Substitutions in a minibinder against an Agrobacterium phosphoribosyltransferase

The target was a phosphoribosyltransferase from Agrobacterium.

Target sequence: MEIIRSKIQFDLVVPLPSSANLSKIVCRACVRAGDPVPHVHALRKITVRNALHQAQQYRKLSGSKDLDRLIRSLKASSQNAIFQMKELDRSERRIMNPFEVDVAQTHHLAGANVLLTDDIASSGRSLSCAAQLCVQYGAASVVAVCLLSQNP

Starting binder, the initial reference: SEEEEIKFVLELAKNFYLQIKPIFNKDPKTTYKIFLEILPEYLKSKGYSDKFIERLLALFLKYKKEEEKKN

Structure prediction before any mutation:
Amino acid sequence: MEIIRSKIQFDLVVPLPSSANLSKIVCRACVRAGDPVPHVHALRKITVRNALHQAQQYRKLSGSKDLDRLIRSLKASSQNAIFQMKELDRSERRIMNPFEVDVAQTHHLAGANVLLTDDIASSGRSLSCAAQLCVQYGAASVVAVCLLSQNP
Amino acid sequence: SEEEEIKFVLELAKNFYLQIKPIFNKDPKTTYKIFLEILPEYLKSKGYSDKFIERLLALFLKYKKEEEKKN
Repeated sequence: MEIIRSKIQFDLVVPLPSSANLSKIVCRACVRAGDPVPHVHALRKITVRNALHQAQQYRKLSGSKDLDRLIRSLKASSQNAIFQMKELDRSERRIMNPFEVDVAQTHHLAGANVLLTDDIASSGRSLSCAAQLCVQYGAASVVAVCLLSQNP
Repeated sequence: SEEEEIKFVLELAKNFYLQIKPIFNKDPKTTYKIFLEILPEYLKSKGYSDKFIERLLALFLKYKKEEEKKN
């Protein structure tokens, strides 16, 4: 009876970019609790170049002009710069995914029960974007833990 | 003020505890041990003093005991 209740819900920890500190602490806690779980830096922030491609693809597929301002802004920016979610207005944030999966790490996601960790979730959108990518690459389940939520 | 800050962080701690409870799927005693392995170290990394963290944990323990009475 207690054996079933002692099993943790995840087998892989994936931090959102720039929040790796929480994932390390979580994994250390798992080891001390007797349930060691690896963590993998499977997610990266995209570049301006990749954000531009994403926005142009959305426009092509949807026919929507919602991202026209963003496309003009991205074309004028350094293409190798890291794309920042804070540069988006509300409607643009609902469309854009600021993350990509590191190609070298894609095999870790297949069939995994993923715990996403985040220090700060600006809108819940970042966690949703990260979860979509994990599922896209074959995660069996995704749950998230966030210590500080800016949009409760 | 420090009183406003500790109230704010206490609410975050309560939310965090509720999040990890189903995720770790452990008995309450083990869940609380896991919580204590994570939250104090994280707060220290964010610059909170040992005194602040001790006060916070005392307030959280009081909250936890009250919740246990409710079932």

All structures and effects on binding were computed, not measured.

Variant 1 combined p.Gln19Glu and p.Ile38Trp. In the binder's first helix, Gln19 had contacted target Val145 and hydrogen-bonded to the Cys146 backbone; in the second, Ile38 had rested on target Ile25, Val26 and Ala29. Predicted affinity decreased sharply, and no reliable complex was obtained. Glutamate lacks the amide hydrogen-bond donor, and tryptophan may have crowded the target helix, but the effects were not separable.

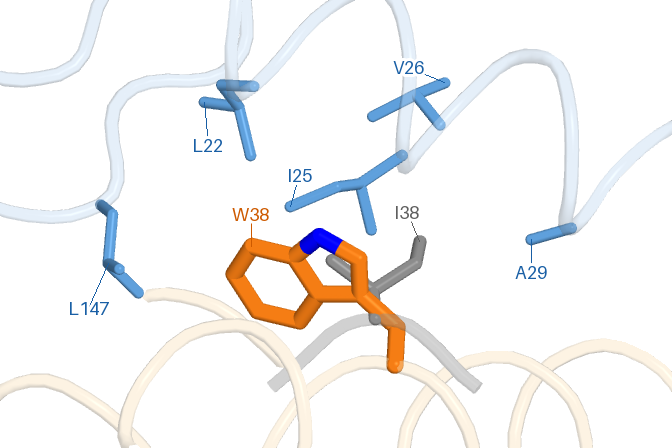
p.Ile38Trp near target Ile25, Val26 and Ala29, overlaid on the reference pose, with the old side chain gray, the new one orange and target residues blue. Throughout, dashed lines are the polar contacts of just the one model drawn; the text goes by what most predictions agree on, which may be fewer bonds.

Variant 2 paired p.Phe8Ile, at a first-helix residue that had grazed target Leu148, with p.Gln19Arg, at the amide bonded to target Cys146. It was a poorer predicted binder. Ile8 made no consistent contact, Arg19 only brushed Val145 and Cys146, and binder Asn25 lost its bond to the target Lys7 backbone. Arginine was possibly too long to reproduce the glutamine bond, although Ile8 may also have contributed.

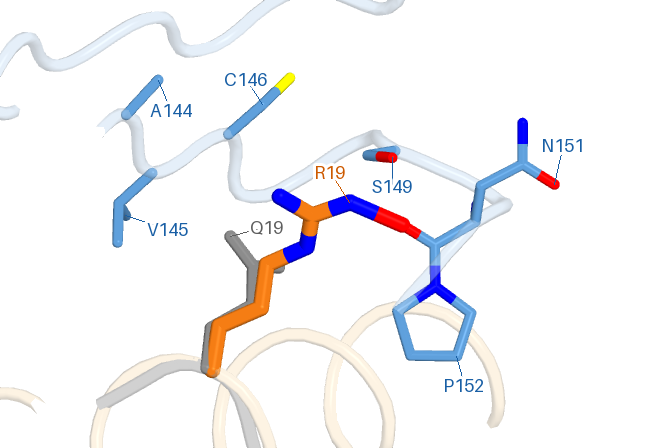
p.Gln19Arg beside target Val145 and Cys146.

Variant 3 carried p.Leu12Asn and p.Glu37Asp. Binder Leu12 had packed against target Leu148, while Glu37 had touched target Ala29 and formed a salt bridge with Arg32. The predicted effect was strongly positive, and this variant became the reference. Asn12 kept the Leu148 contact and added a hydrogen bond to the target Ser149 backbone. Asp37 retained both interactions and also packed against Arg32, and binder Tyr42 reached target Leu148. Either the new backbone bond or a closer fit of the shorter acid could have helped.

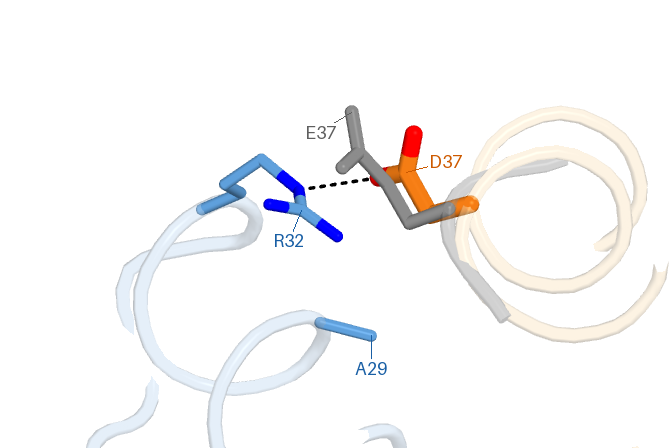
p.Glu37Asp beside target Ala29 and Arg32.

In variant 4, p.Tyr42Leu replaced a second-helix ring that had contacted target Leu22, Ile25, Asp119, Leu147 and Leu148 and hydrogen-bonded to the Asp119 backbone. A large decrease in predicted affinity followed. Leu42 touched Asn21, Leu22, Ile25 and Leu147 but reached neither Asp119 nor Leu148, and binder Lys46 picked up target Ile120. The site appeared to need tyrosine's reach and hydroxyl as well as its hydrophobicity.

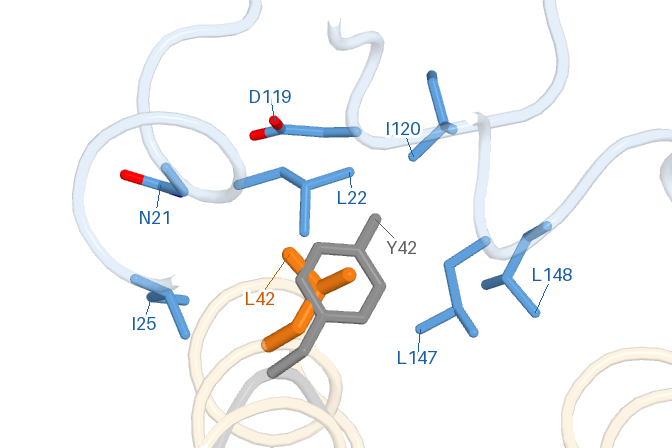
p.Tyr42Leu among target Leu22, Ile25, Asp119, Leu147 and Leu148.

Variant 5 introduced p.Glu5Gln near the binder's N-terminus, where glutamate had made no lasting target contact. Predicted affinity increased, and the substitution was carried into a new reference. Gln5 hydrogen-bonded to the target Ser149 backbone, and binder Phe8 gained contact with target Pro152. A neutral amide, able to donate as well as accept hydrogen bonds, probably suited this loop better than a carboxylate.

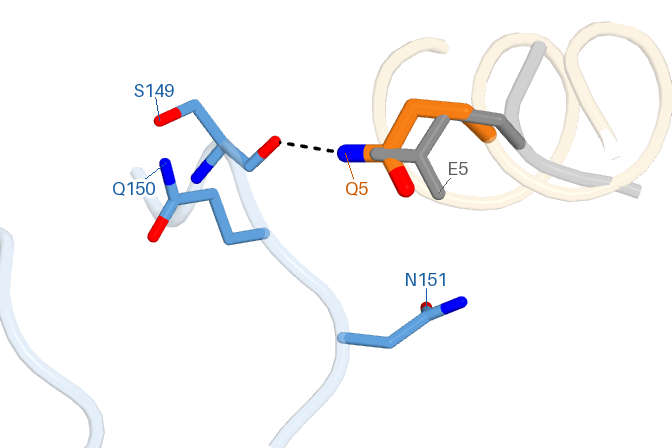
p.Glu5Gln beside target Ser149, Gln150 and Asn151.

Variant 6 combined p.Phe24Leu and p.Pro40Ala. At the end of the binder's first helix, Phe24 had contacted target Ile8, Phe10 and Cys30; Pro40, in the second, had no regular partner. This was a much poorer predicted binder. Leu24 retained only Phe10, and Ala40 made no steady contact. Binder Phe16 gained target Cys146, while Phe8 lost target Ser149. Uncovering Ile8 and Cys30 was a plausible cost, though removing proline might also have altered the helix.

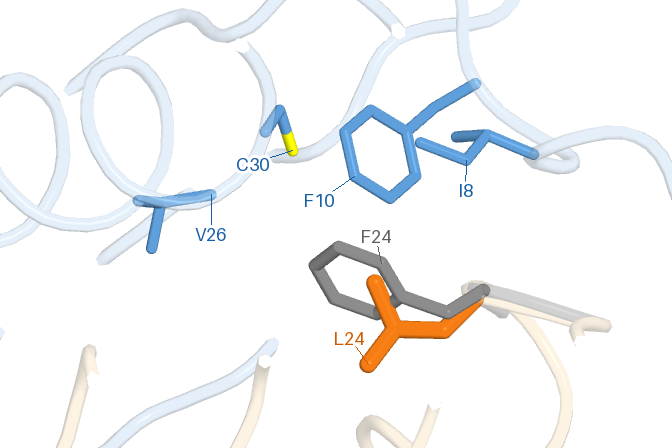
p.Phe24Leu near target Ile8, Phe10 and Cys30.

Variant 7 carried p.Phe24Leu alone, removing the same ring from target Ile8, Phe10 and Cys30. The predicted effect was strongly negative, and the binder could not be placed with confidence. Leucine was therefore sufficient for the loss in this background, perhaps because no other side chain filled the vacated space.

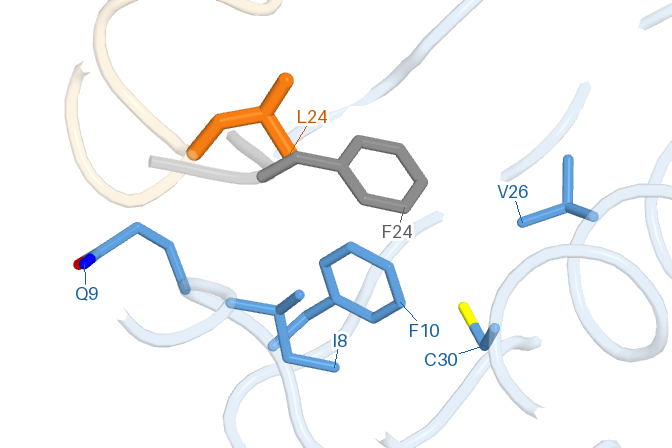
p.Phe24Leu near target Ile8, Phe10 and Cys30, overlaid on the reference pose.

Variant 8 paired p.Phe8Tyr with p.Ile34Met. Binder Phe8 had lain along the target loop from Leu148 to Pro152, and Ile34, in the second helix, had touched target Ala33. Predicted affinity was essentially unchanged, and neither substitution was adopted. Tyr8 contacted only Ser149, hydrogen-bonding to its backbone, while Met34 reached both Cys30 and Ala33. Binder Phe24 exchanged target Cys30 for Val26, and Leu43 gained target Leu148. Gains and losses may have cancelled, with methionine largely taking over an existing contact.

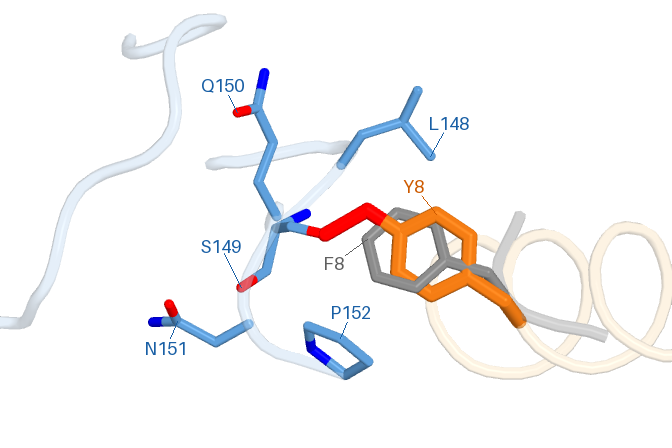
p.Phe8Tyr along the target loop from Leu148 to Pro152.

In variant 9, p.Gln5Ile replaced the binder amide bonded to the target Ser149 backbone. Predicted affinity decreased substantially. Ile5 found no stable partner, binder Phe8 lost target Ser149 and Pro152, and the backbone bond between binder Ile23 and target Gln9 disappeared. Isoleucine has no side-chain hydrogen-bonding group, and the distant change suggested that the whole first helix had become less well seated.

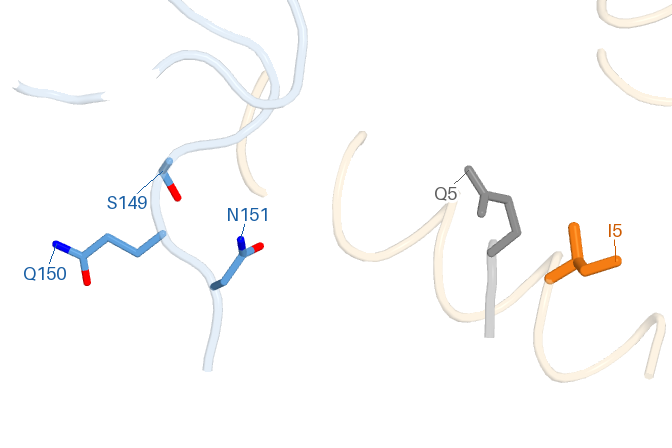
p.Gln5Ile beside target Ser149, Gln150 and Asn151.

Variant 10 brought together p.Phe24Leu and p.Ile34Met, where the binder had contacted target Ile8, Phe10 and Cys30 through Phe24, and Ala33 through Ile34. It was a better predicted binder and became the reference. Leu24 touched only Phe10, but Met34 covered Cys30 as well as Ala33. Because Leu24 alone had been strongly unfavorable, the substitutions appeared complementary: the smaller leucine probably left room that the longer, flexible methionine filled.

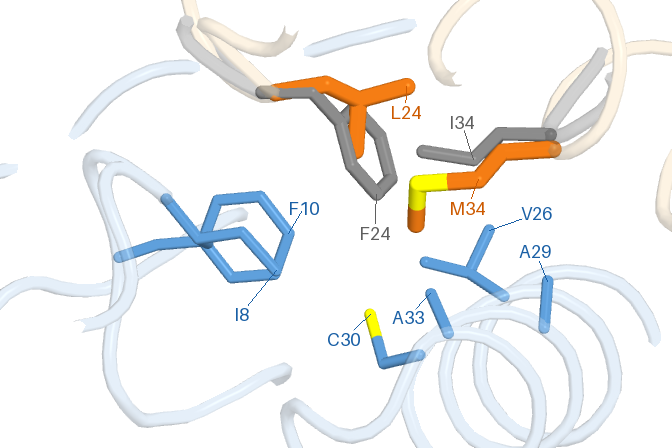
p.Phe24Leu and p.Ile34Met around target Phe10, Cys30 and Ala33.

Variant 11 carried p.Gln5Met and p.Ile23Val. In the new reference, binder Gln5 had only skimmed target Gln150 and Asn151. Ile23 had packed against target Gln9, Phe10, Leu115 and Val143, with a backbone-to-backbone bond to Gln9. The predicted effect was markedly negative, and no dependable binding pose emerged. Valine may have underfilled that hydrophobic patch, or methionine may have been ill suited to the polar loop.

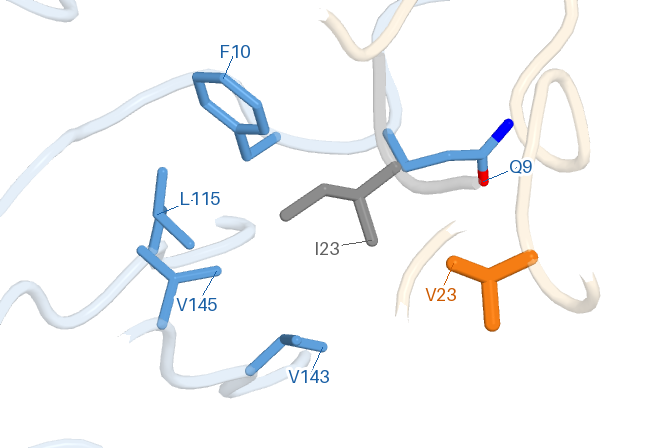
p.Ile23Val near target Gln9, Phe10, Leu115 and Val143, overlaid on the reference pose.

Variant 12 introduced p.Ile20Tyr at a first-helix position in marginal contact with target Val145. The result was a far poorer predicted binder. Tyr20 packed against Val26 and Val145, but binder Phe8 lost target Leu148 and binder Val9 lost target Ser149. The bulky ring may have gained its local contacts by displacing the helix from the target loop.

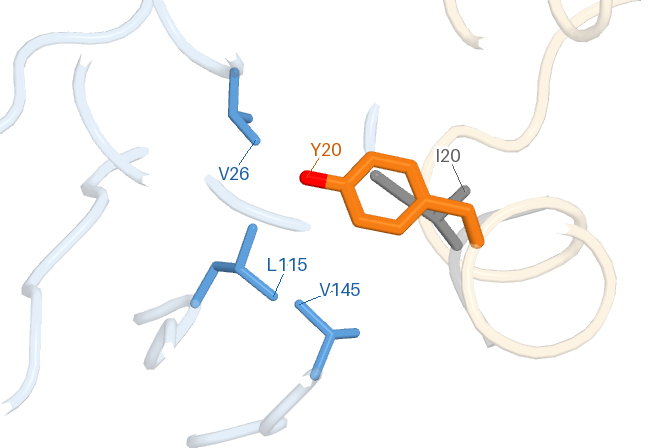
p.Ile20Tyr near target Val26, Leu115 and Val145.

Variant 13 combined p.Ile38Met and p.Tyr48Trp. Binder Ile38 had sat against target Ile25, Val26 and Ala29, and Tyr48, in a loop after the second helix, had contacted target Ser149 and hydrogen-bonded to the Gln150 backbone. Predicted affinity decreased steeply, with no credible complex to inspect. Loss of either isoleucine's compact branched shape or tyrosine's hydroxyl could have been responsible.

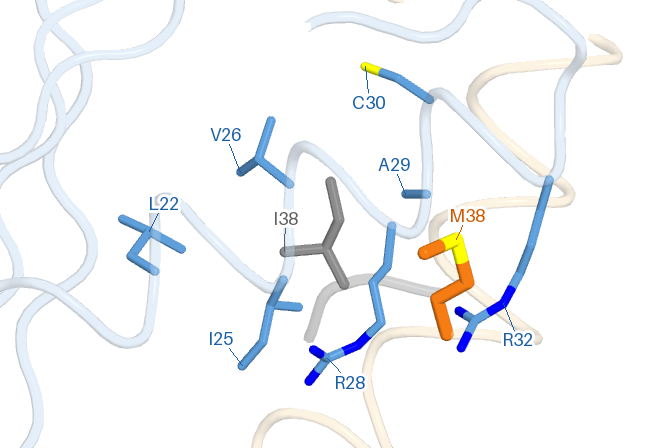
p.Ile38Met near target Ile25, Val26 and Ala29, overlaid on the reference pose.

Variant 14 paired p.Phe16Leu with p.Glu41Gln. Binder Phe16 had packed against target Leu22, Val145 and Leu147, while Glu41 had touched target Ile25 and formed salt bridges with Arg28 and Arg32. A large negative effect was predicted, and the binder's placement was uncertain. The variant both shrank a hydrophobic contact and removed the charge facing the arginines, so either might have accounted for the loss.

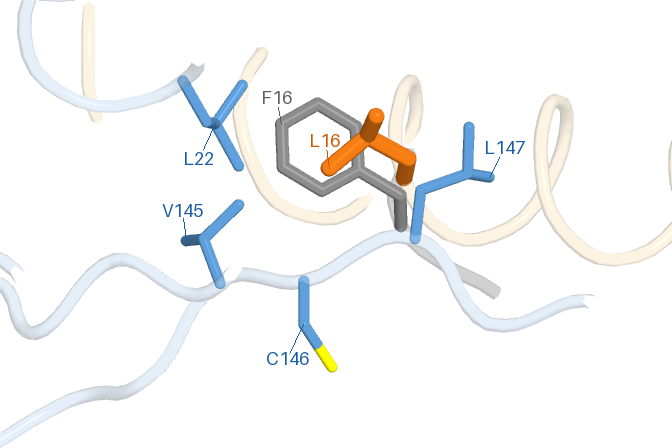
p.Phe16Leu near target Leu22, Val145 and Leu147.

In variant 15, p.Met34Phe replaced the binder side chain covering target Cys30 and Ala33. Predicted affinity decreased greatly. Phe34 contacted Ala29 instead. Binder Asn12 recovered a bond to the target Ser149 backbone, but Phe8 lost target Leu148, Ser149 and Gln150. The rigid ring probably could not occupy methionine's space and shifted the binder.

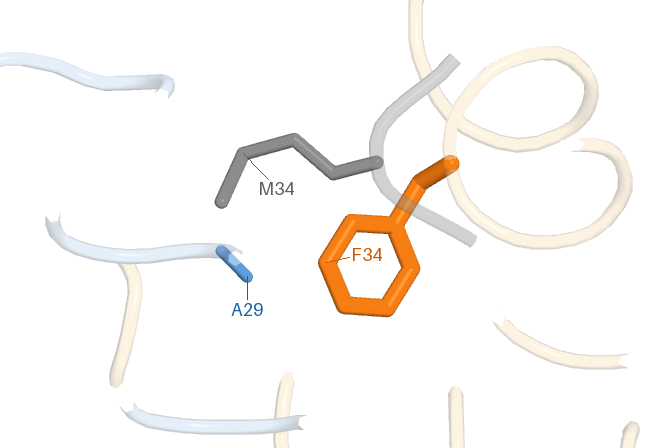
p.Met34Phe beside target Ala29, with the reference binder overlaid on the new pose.

Variant 16 carried p.Phe16Tyr, adding a hydroxyl to the binder ring that had rested on target Leu22, Val145 and Leu147. It was a much poorer predicted binder, without a trustworthy pose. These nonpolar side chains probably offered the hydroxyl neither room nor a hydrogen-bond partner.

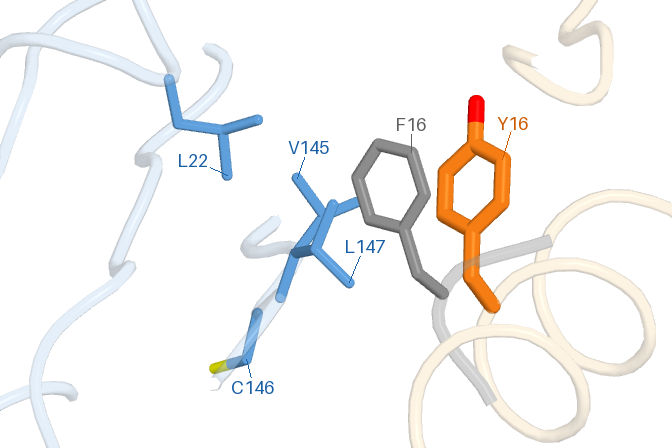
p.Phe16Tyr near target Leu22, Val145 and Leu147, overlaid on the reference pose.

Variant 17 introduced p.Asp37Ala at a binder residue whose only steady contact in the reference had been target Ala29. The predicted effect was strongly negative. Ala37 made just glancing contact with Ile25, Ala29 and Arg32. That small change did not fully explain the loss, although the acid may have attracted Arg32 even without a persistent salt bridge.

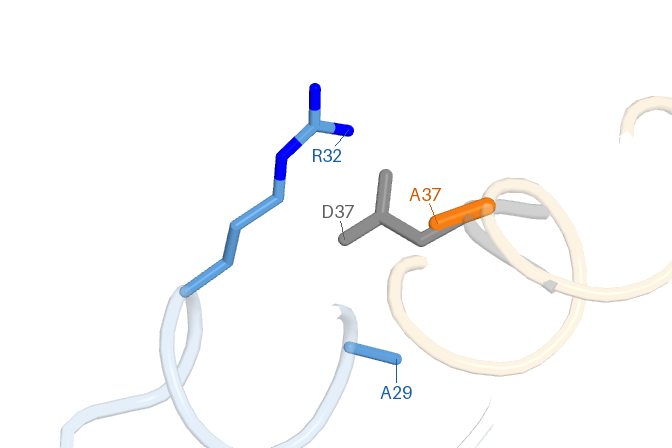
p.Asp37Ala beside target Ala29 and Arg32.

Variant 10 was the best design overall, with a confidently modelled interface and much higher predicted affinity than the start. It carried p.Glu5Gln, p.Leu12Asn, p.Phe24Leu, p.Ile34Met and p.Glu37Asp.

Final binder: SEEEQIKFVLENAKNFYLQIKPILNKDPKTTYKMFLDILPEYLKSKGYSDKFIERLLALFLKYKKEEEKKN

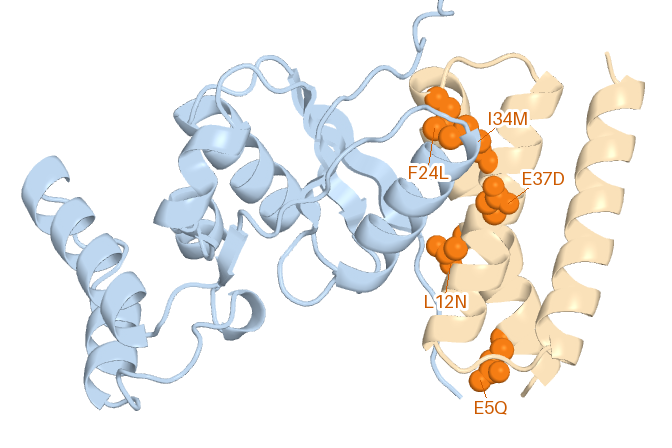
The final complex, with the target pale blue, the binder pale orange and side chains differing from the start as orange spheres.

The predictions favored a closely fitted hydrophobic center: binder Phe16 on target Leu22, Val145 and Leu147, Ile23 on Phe10, Leu115 and Val143, and Ile38 on Ile25, Val26 and Ala29. Binder Tyr42 supplied both a ring and hydrogen bonds to the target Asp119 and Leu147 backbones. Binder positions 24 and 34 were best treated as a pair, with leucine favored only alongside a methionine covering target Cys30.

Around this center, the predictions favored polar groups facing target backbone: binder Gln19 at Cys146, Asn25 at Lys7 and Tyr48 at Gln150. Near the target Leu148–Pro152 loop, the best design had Phe8 and amides at positions 5 and 12, although the amides' bonds to Ser149 did not persist in its model. Binder acids at 37 and 41 suited the target helix bearing Arg28 and Arg32, while Lys26 and Lys46 paired with target Asp35 and Asp119. The evidence for Gln19, Ile23, Ile38, Glu41 and Tyr48 came only from contacts and double substitutions, and Asn25, Lys26 and Lys46 were not varied. The clearest predicted liabilities were isoleucine at binder position 5, tyrosine at 16 or 20, leucine at 24 without Met34, phenylalanine at 34, alanine at 37 and leucine at 42.